The surface this binder covers is strongly charged. Acidic and basic side chains sit close together on helices and loops, with small glycines and alanines among them, so a binder here has to match charges as well as shapes. The target is a bacterial RidA family protein, possibly shown as a single domain. The structures are models, and the outcomes below rest on predicted interface scores; no affinity was measured.

Target sequence: MPASPFPHIYNTDQAPKAIGPYSQAAAAGDLLFISGQLPIDPQTGEFASGGIEERSRQCLNNVTAIAQAAETDLSRAVKVNIYLTDMGNFERVNRVYAEYFAGEPPARLAIQVAGLPKNADIEIEAVISL

Starting binder sequence: VSEHAREREKRRREEQETPEFKELVRQLRAAAPEIRAALEAKHARGEISDEDFAHDMRIYENAKARVDNPKFLDRIAARVFAQVKQKFLGHQ

Predicted starting complex, target first:
């Protein structure tokens, strides 16, 4: 196929399937835009059980799986946005986050929102360099 | 796979082929068991909790996985692992 002016679309079975009018990820130029990841285990379709730590890991694992389907990785992230329904969870989330960004971390936003899809307590989106 | 994606993959392969990069990666991979042993020893001596040990091990394992997989190995992945090495072995 000749190169397209529109973004290249990526998907993988190793992250939750898109169940609406969006793609798991789209690339334009050298940037990969990954849709916000809910803490859903792609094998069970359920939220990761346990506390906010387990759900944070699930979001980040889902982001990682999508990045790797585009043959890149979280180590090349340039921006990460964290959306929480309760900012009281921030320190616990931040500790898990540090496990995934041990080197020089990307730009980041972390905010409290009024609600997230499916009553999730966390959602993470990322922009990754290809 | 787009033409841009194939060109990026080619550049990544060319980076991996340089002698300087190959030697860096070899040295980092040789350090991996030292990092694991240092973490395990701290834990065995009671210097970190089970939870802190699991946390530090995940830091190590995530960084190592990127260096172990040629598809994701690049200068950034190597730099991240070098920083993890410094974090856990830096007094040496």
């Amino acid at each position: 196929m000749p190169a397209s002016p529109f973004p290249h679309i990526y998907n993988t079975d190793q992250a939750p399937k898109a169940i609406g009018p969006y793609s798991q990820a789209a690339a334009a130029g050298d940037l990969l835009f990954i849709s916000g990841q809910l803490p859903i285990d792609p094998q069970t379709g359920e939220f990761a059980s346990g506390g906010i730590e387990e759900r944070s890991r699930q979001c980040l694992n889902n982001v990682t799986a999508i990045a790797q389907a585009a043959e890149t990785d979280l180590s090349r992230a340039v921006k990460v946005n964290i959306y929480l329904t309760d900012m009281g969870n921030f320190e616990r989330v931040n500790r898990v986050y540090a496990e995934y960004f041990a080197g020089e971390p990307p730009a980041r936003l972390a905010i409290q929102v009024a609600g997230l899809p499916k009553n999730a307590d966390i959602e993470i989106e990322a922009v990754i360099s290809l | 796979v787009s033409e841009h994606a194939r060109e990026r993959e080619k550049r990544r392969r060319e980076e991996q082929e340089t002698p300087e990069f190959k030697e860096l990666v070899r040295q980092l991979r040789a350090a991996a068991p030292e990092i694991r042993a240092a973490l395990e020893a701290k834990h065995a001596r009671g210097e970190i909790s089970d939870e802190d040990f699991a946390h530090d091990m995940r830091i190590y394992e995530n960084a190592k996985a990127r260096v172990d997989n040629p598809k994701f190995l690049d200068r950034i992945a190597a730099r991240v692992f070098a920083q993890v090495k410094q974090k856990f072995l830096g007094h040496q």

On the target, the acidic residues at this site are D30, E71, D73, E99 and E104, and the basic ones are R57, R76 and R95. The starting binder, a 92-residue minibinder, met them mainly with three helices. Helix 1 placed R8 against target L130 and R12 near target E71, but also held its own E9 close to that same E71. Helix 3 lay along target R95 and E99, using D52, H55, R58, I59 and N62, and its R66 reached target D73. A loop carrying F72 and D74 led into helix 4, where I76, R79, V80 and Q83 faced target residues from S75 to E104. This design was the first baseline.

The replacement V84L, in helix 4 of the binder, gave a candidate that scored far below the baseline, which was kept. V84 had made only slight contact with target A102, and with L84 the complex was no longer modelled with confidence. Leucine is one carbon larger, so crowding near the small alanine is a possible reason, but without a reliable pose the contacts cannot confirm it.

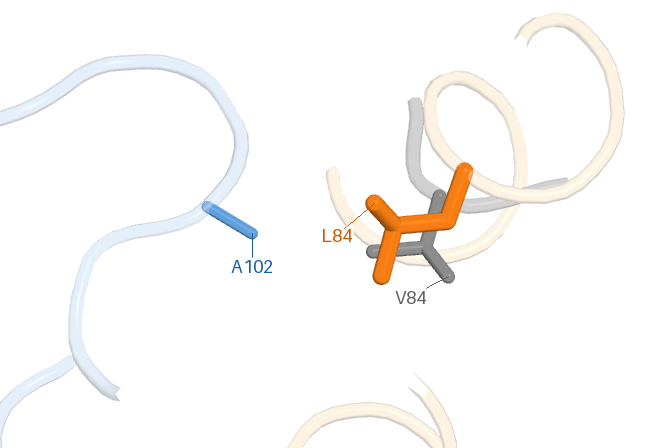
Close-up of V84L, with the old side chain in gray, the new one in orange and target residue A102 in blue. Here and below, any dashes link polar atoms that lie close in one sampled model; the discussion ignores those that don't recur across predictions.

With V80L, one turn earlier in helix 4, the candidate scored below the baseline, and V80 was retained. V80 had rested against target G103. L80 made only glancing contact with target S75, A102 and G103. Leucine's different shape probably suited this shallow spot less well, despite its extra bulk.

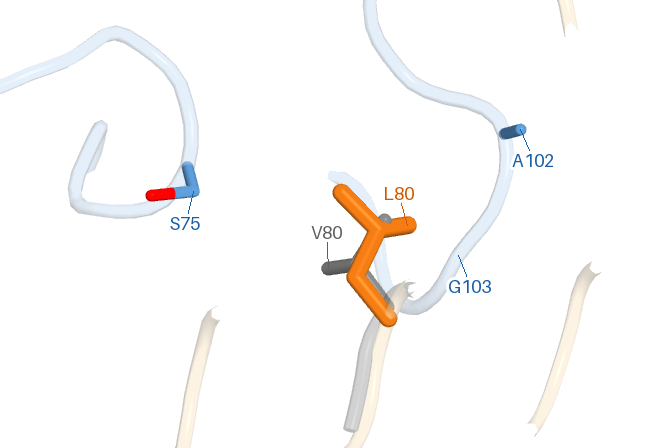
Close-up of V80L with target residues S75, A102 and G103.

F72T and Q83N were then introduced together, in the loop before helix 4 and in helix 4 itself. The pair scored far below the baseline and was not carried forward. F72 had covered target Q68, E71 and T72, while Q83 had touched target G103; the new complex had no dependable pose. Threonine offers much less hydrophobic surface than phenylalanine, which may have contributed, but the two replacements cannot be separated.

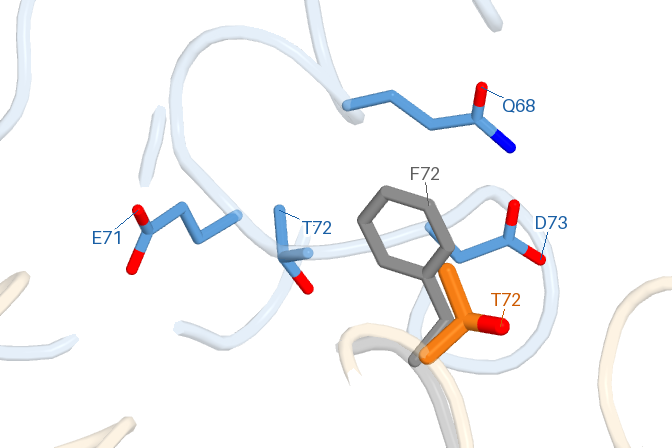
Close-up of F72T, laid onto the earlier design's pose, with target residues Q68, E71, T72 and D73.

At the same loop position, the single replacement F72I scored above the baseline and became the new baseline. I72 kept the contacts with target Q68, E71 and T72 and added one with target D73. The likely reason is that isoleucine stays hydrophobic while fitting more compactly among these side chains than an aromatic ring.

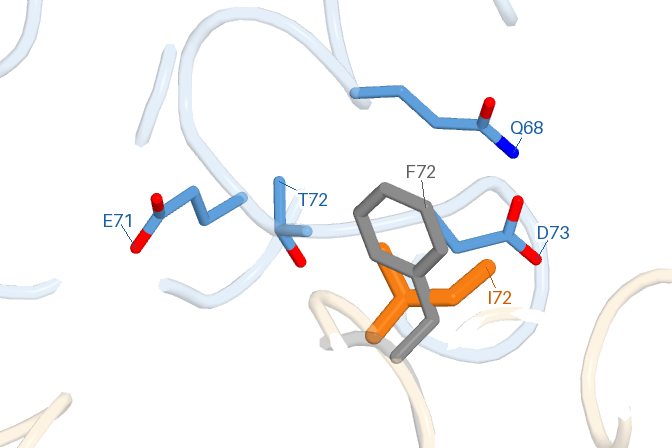
Close-up of F72I with target residues Q68, E71, T72 and D73.

H55T, in the middle of helix 3, produced a candidate that scored far below the baseline, so H55 stayed. The histidine had lain against target R95 and E99 and formed a hydrogen bond with E99. T55 still touched E99 but lost that hydrogen bond and the contact with R95, probably because threonine is too small to serve both.

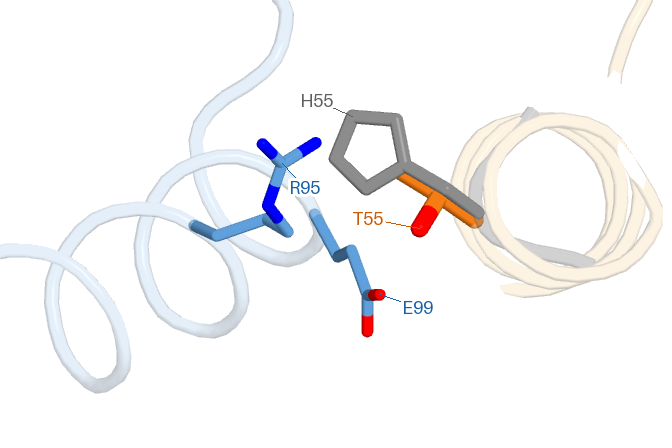
Close-up of H55T with target residues R95 and E99.

Helix 1 next received two replacements at once, H4R and E9A. The candidate scored above the baseline and took its place. H4 had only grazed target A3 and G29, whereas R4 lay against G29 and formed a salt bridge with target D30. At position 9, a glutamate facing the like charge of target E71 gave way to a neutral alanine with slight contact. Both changes plausibly improved the charge match, but the gain belongs to the pair.

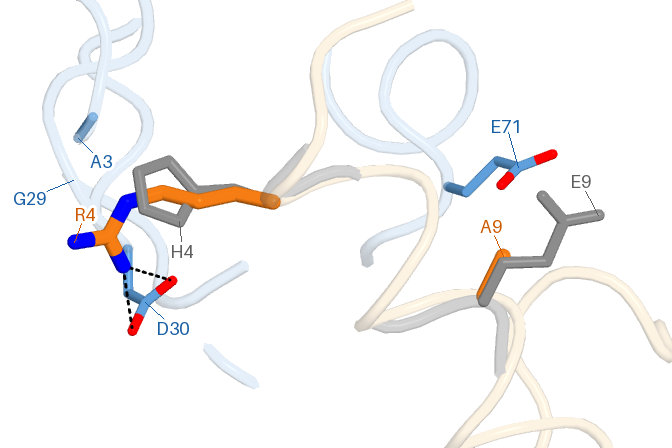
Close-up of H4R and E9A with target residues A3, G29, D30 and E71.

R8N, also in helix 1, scored below the baseline and was dropped. In the baseline, R8 formed a salt bridge with target D30 and rested against target L130; N8 only grazed D30. The binder's R12 also lost its salt bridge with target E71 and came near the like-charged target R76. Asparagine is shorter and uncharged, so it probably could not replace what arginine supplied.

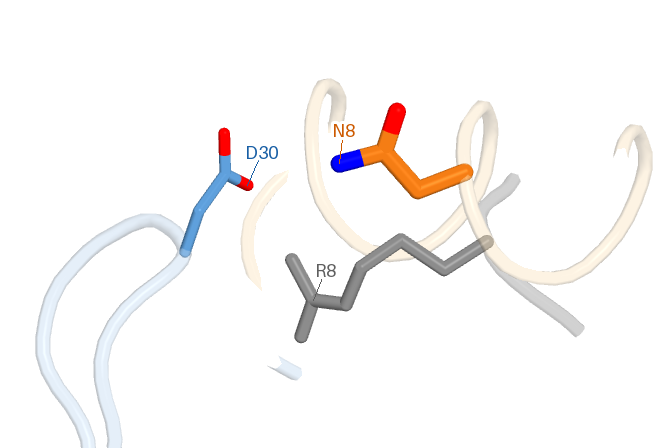
Close-up of R8N, with the old binder laid onto the new pose and target residue D30 shown.

The paired replacements R66I and V67L, in helix 3, gave a candidate that scored level with the baseline, which was left unchanged. R66 had bridged target D73, touched S75 and hydrogen-bonded to the backbone of Y100; I66 kept only a slight contact with D73. V67 had no steady contact, and neither did L67. Elsewhere, the binder's Q83 gained contact with target G103 and a hydrogen bond to the backbone of E104, while R79 lost its salt bridge with E104. Gains and losses may have offset one another, though the contacts do not settle it.

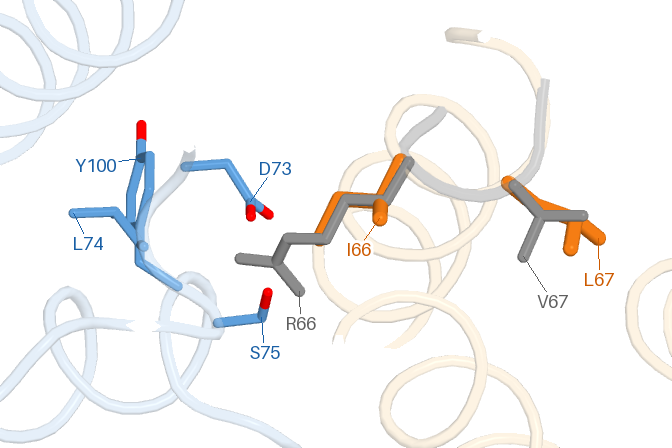
Close-up of R66I and V67L with target residues D73, L74, S75 and Y100.

E15L, farther along helix 1, scored above the baseline and was carried forward as the new one. Neither E15 nor L15 had a steady contact with the target, and the only listed change was the loss of a hydrogen bond from the binder's R12 to the backbone of target E71. The contacts therefore do not explain the gain. An effect within the binder itself is possible, but not shown.

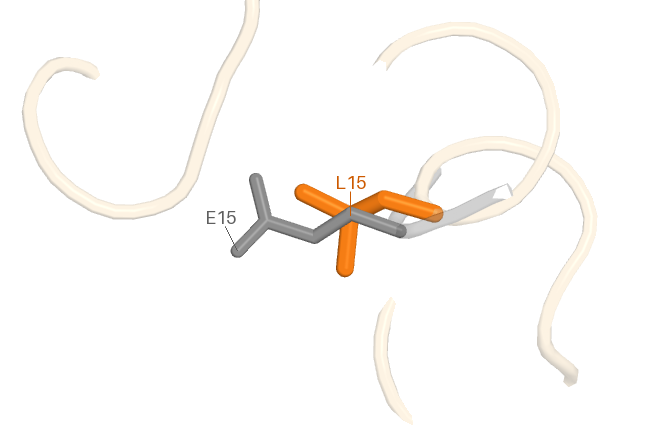
Close-up of E15L, where no target residue is close enough to be drawn.

Position 55 was revisited with H55E, and this candidate scored far below the baseline, leaving H55 in place. E55 formed a salt bridge with target R95 and still touched target E99, but the hydrogen bond with E99 was gone. Putting a negative charge beside E99 probably cost more than the new bridge with R95 returned.

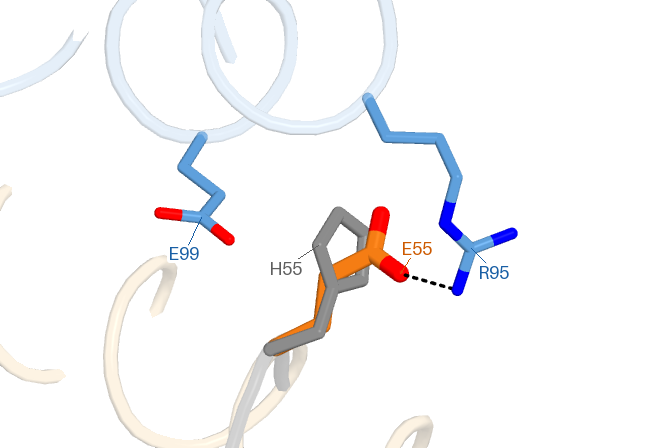
Close-up of H55E with target residues R95 and E99.

In the loop before helix 4, I72H and D74E were made together. The candidate scored far below the baseline and was set aside. I72 had covered target Q68, E71, T72 and D73, and D74 had formed a salt bridge with target R76; no trustworthy pose remained to show what replaced them. Histidine is more polar than isoleucine, which may have weakened the hydrophobic contact, but D74E could equally have played a part.

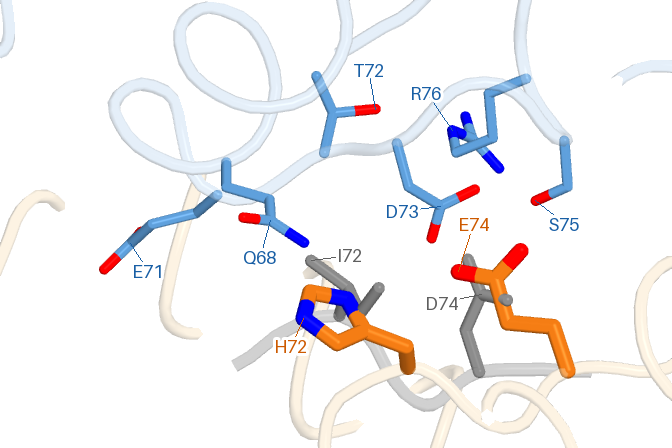
Close-up of I72H and D74E with target residues Q68, E71, T72, D73, S75 and R76.

H55D was combined with K71N, which lies in the loop after helix 3. This candidate, too, scored far below the baseline, and neither replacement was kept. H55 had contacted target R95 and E99, while K71 had only brushed target E71. The new complex lacked a confident model. Aspartate would bring a negative charge toward E99, a plausible problem, though the pairing leaves the share of each replacement unknown.

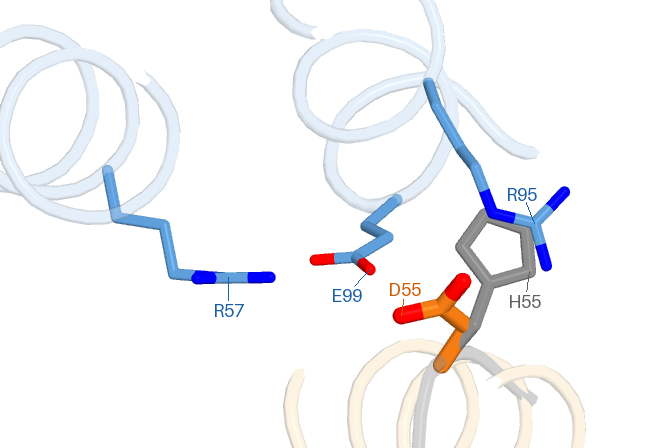
Close-up of H55D, laid onto the earlier design's pose, with target residues R57, R95 and E99.

R4Y tested an aromatic side chain near the start of helix 1. It scored below the baseline, and R4 was retained. Y4 lay against target G29 and D30 but gave up the salt bridge between R4 and D30. The binder's S2 gained contact with target H8, while its R8 came close to the like-charged target R76. Contact from the neutral ring probably did not make up for the lost charge pairing.

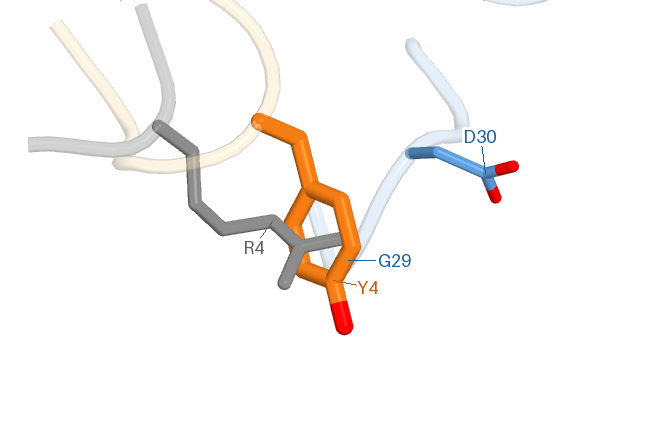
Close-up of R4Y with target residues G29 and D30.

N62G, in helix 3, gave a candidate that scored below the baseline, which remained in use. N62 had made a hydrogen bond to the backbone of target E99. Glycine has no side chain to make it, and G62 had no steady contact with the target. The binder's K71 gained contact with target E71, evidently without restoring the score. Glycine can also loosen a helix, so the lost bond may not be the whole reason.

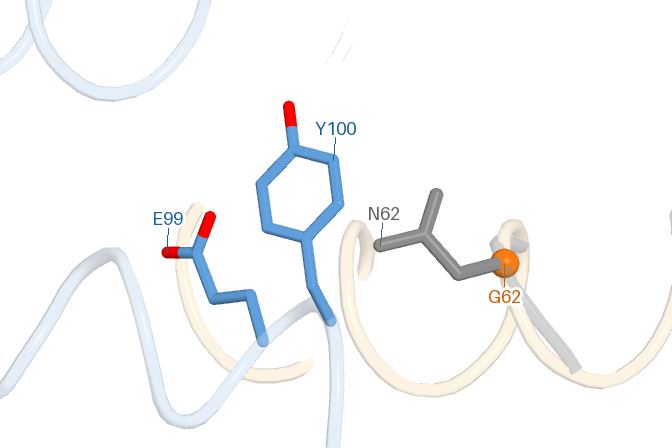
Close-up of N62G with target residues E99 and Y100.

V80I returned to helix 4 and scored about the same as the baseline, so V80 stayed. V80 rested against target G103, while I80 sat against target S75 and A102 instead. Isoleucine shares valine's branching next to the backbone, which may be why this spot accepted it.

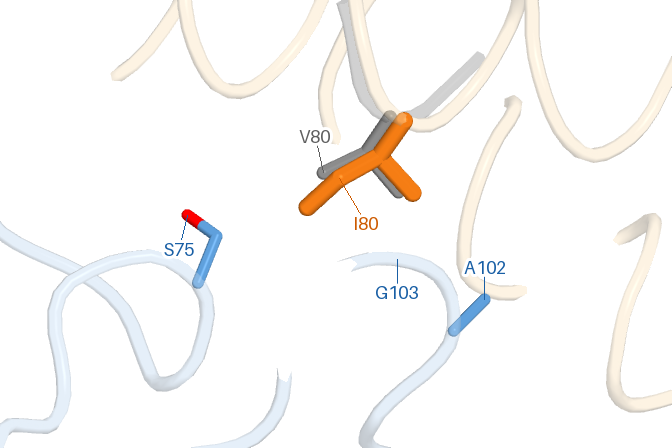
Close-up of V80I with target residues S75, A102 and G103.

I59A, on helix 3, scored below the baseline and was not adopted. Both I59 and A59 touched target E99, so the listed contacts alone do not account for the drop. Alanine's smaller hydrophobic surface is the likeliest reason.

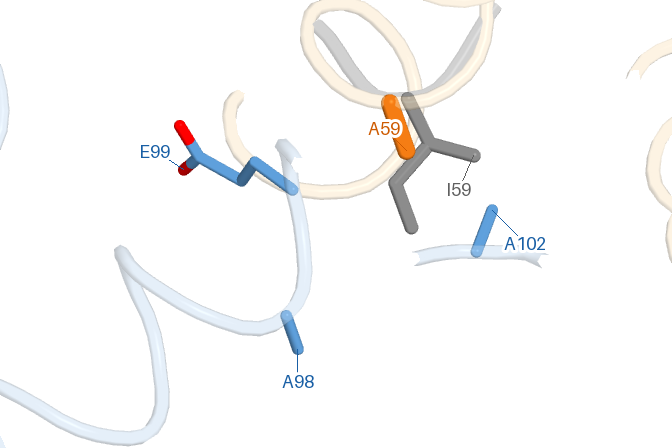
Close-up of I59A with target residues A98, E99 and A102.

R58M, the neighboring replacement, also scored below the baseline, and R58 was kept. R58 had formed a salt bridge with target E99 and lain against target R57 despite their like charges. M58 kept contact with E99 but lost the bridge and the contact with R57. Methionine is long enough to reach E99 but carries no charge, which probably explains the fall.

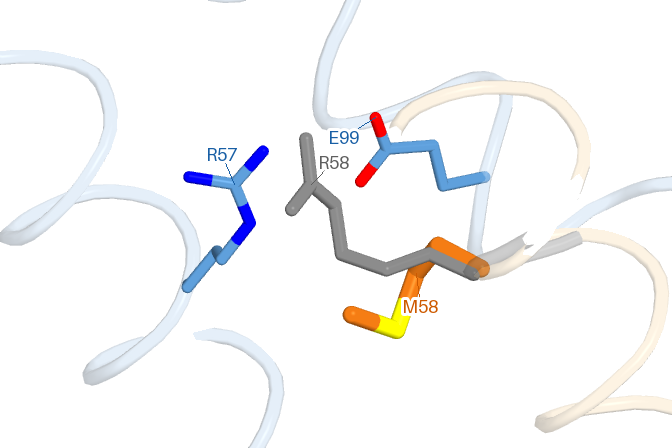
Close-up of R58M with target residues R57 and E99.

The best design overall was therefore the baseline carrying H4R, E9A, E15L and F72I. It scored far above the starting design, and its interface was modelled with confidence.

Final binder sequence: VSERARERAKRRRELQETPEFKELVRQLRAAAPEIRAALEAKHARGEISDEDFAHDMRIYENAKARVDNPKILDRIAARVFAQVKQKFLGHQ

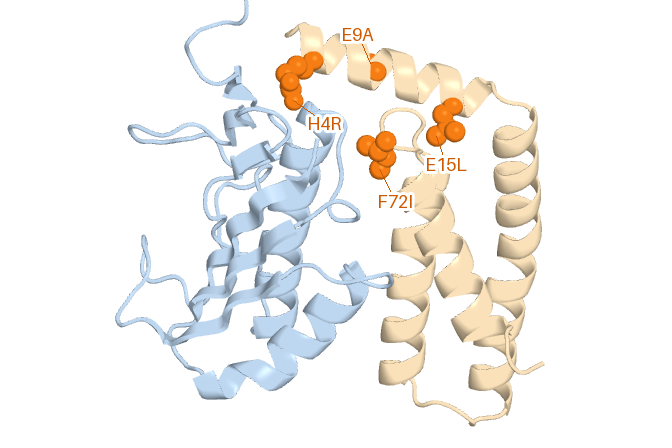
The whole final complex, with the target in pale blue, the binder in pale orange and the side chains that differ from the start as orange spheres.

What the predictions favor on this target is, first, charge placed to match. In helix 1, binder positions 4 and 8 want arginine near target D30: tyrosine at 4 and asparagine at 8 both scored lower. Relieving the like charge between E9 and target E71 may also help, although E9A was tried only alongside H4R. In helix 3, position 58 wants a long, positive side chain for target E99, and position 62 did better with asparagine than with glycine.

Position 55 is the most demanding. Histidine served target R95 and E99 together, and threonine and glutamate each scored far lower; aspartate did too, but only in company with K71N. Small or acidic side chains are best avoided there. Position 59 favors a bulky hydrophobic residue over alanine.

Position 72 favors compact, hydrophobic isoleucine over phenylalanine. The polar choices, threonine and histidine, fared badly, but always with a second replacement. In helix 4, position 80 accepts valine or isoleucine but not leucine, and position 84 should not be enlarged to leucine. Position 66 remains open, since the loss of its arginine was tested only with V67L and left the score level. E15L is a reminder that a replacement away from the target can still raise the predicted score for reasons the contacts do not reveal.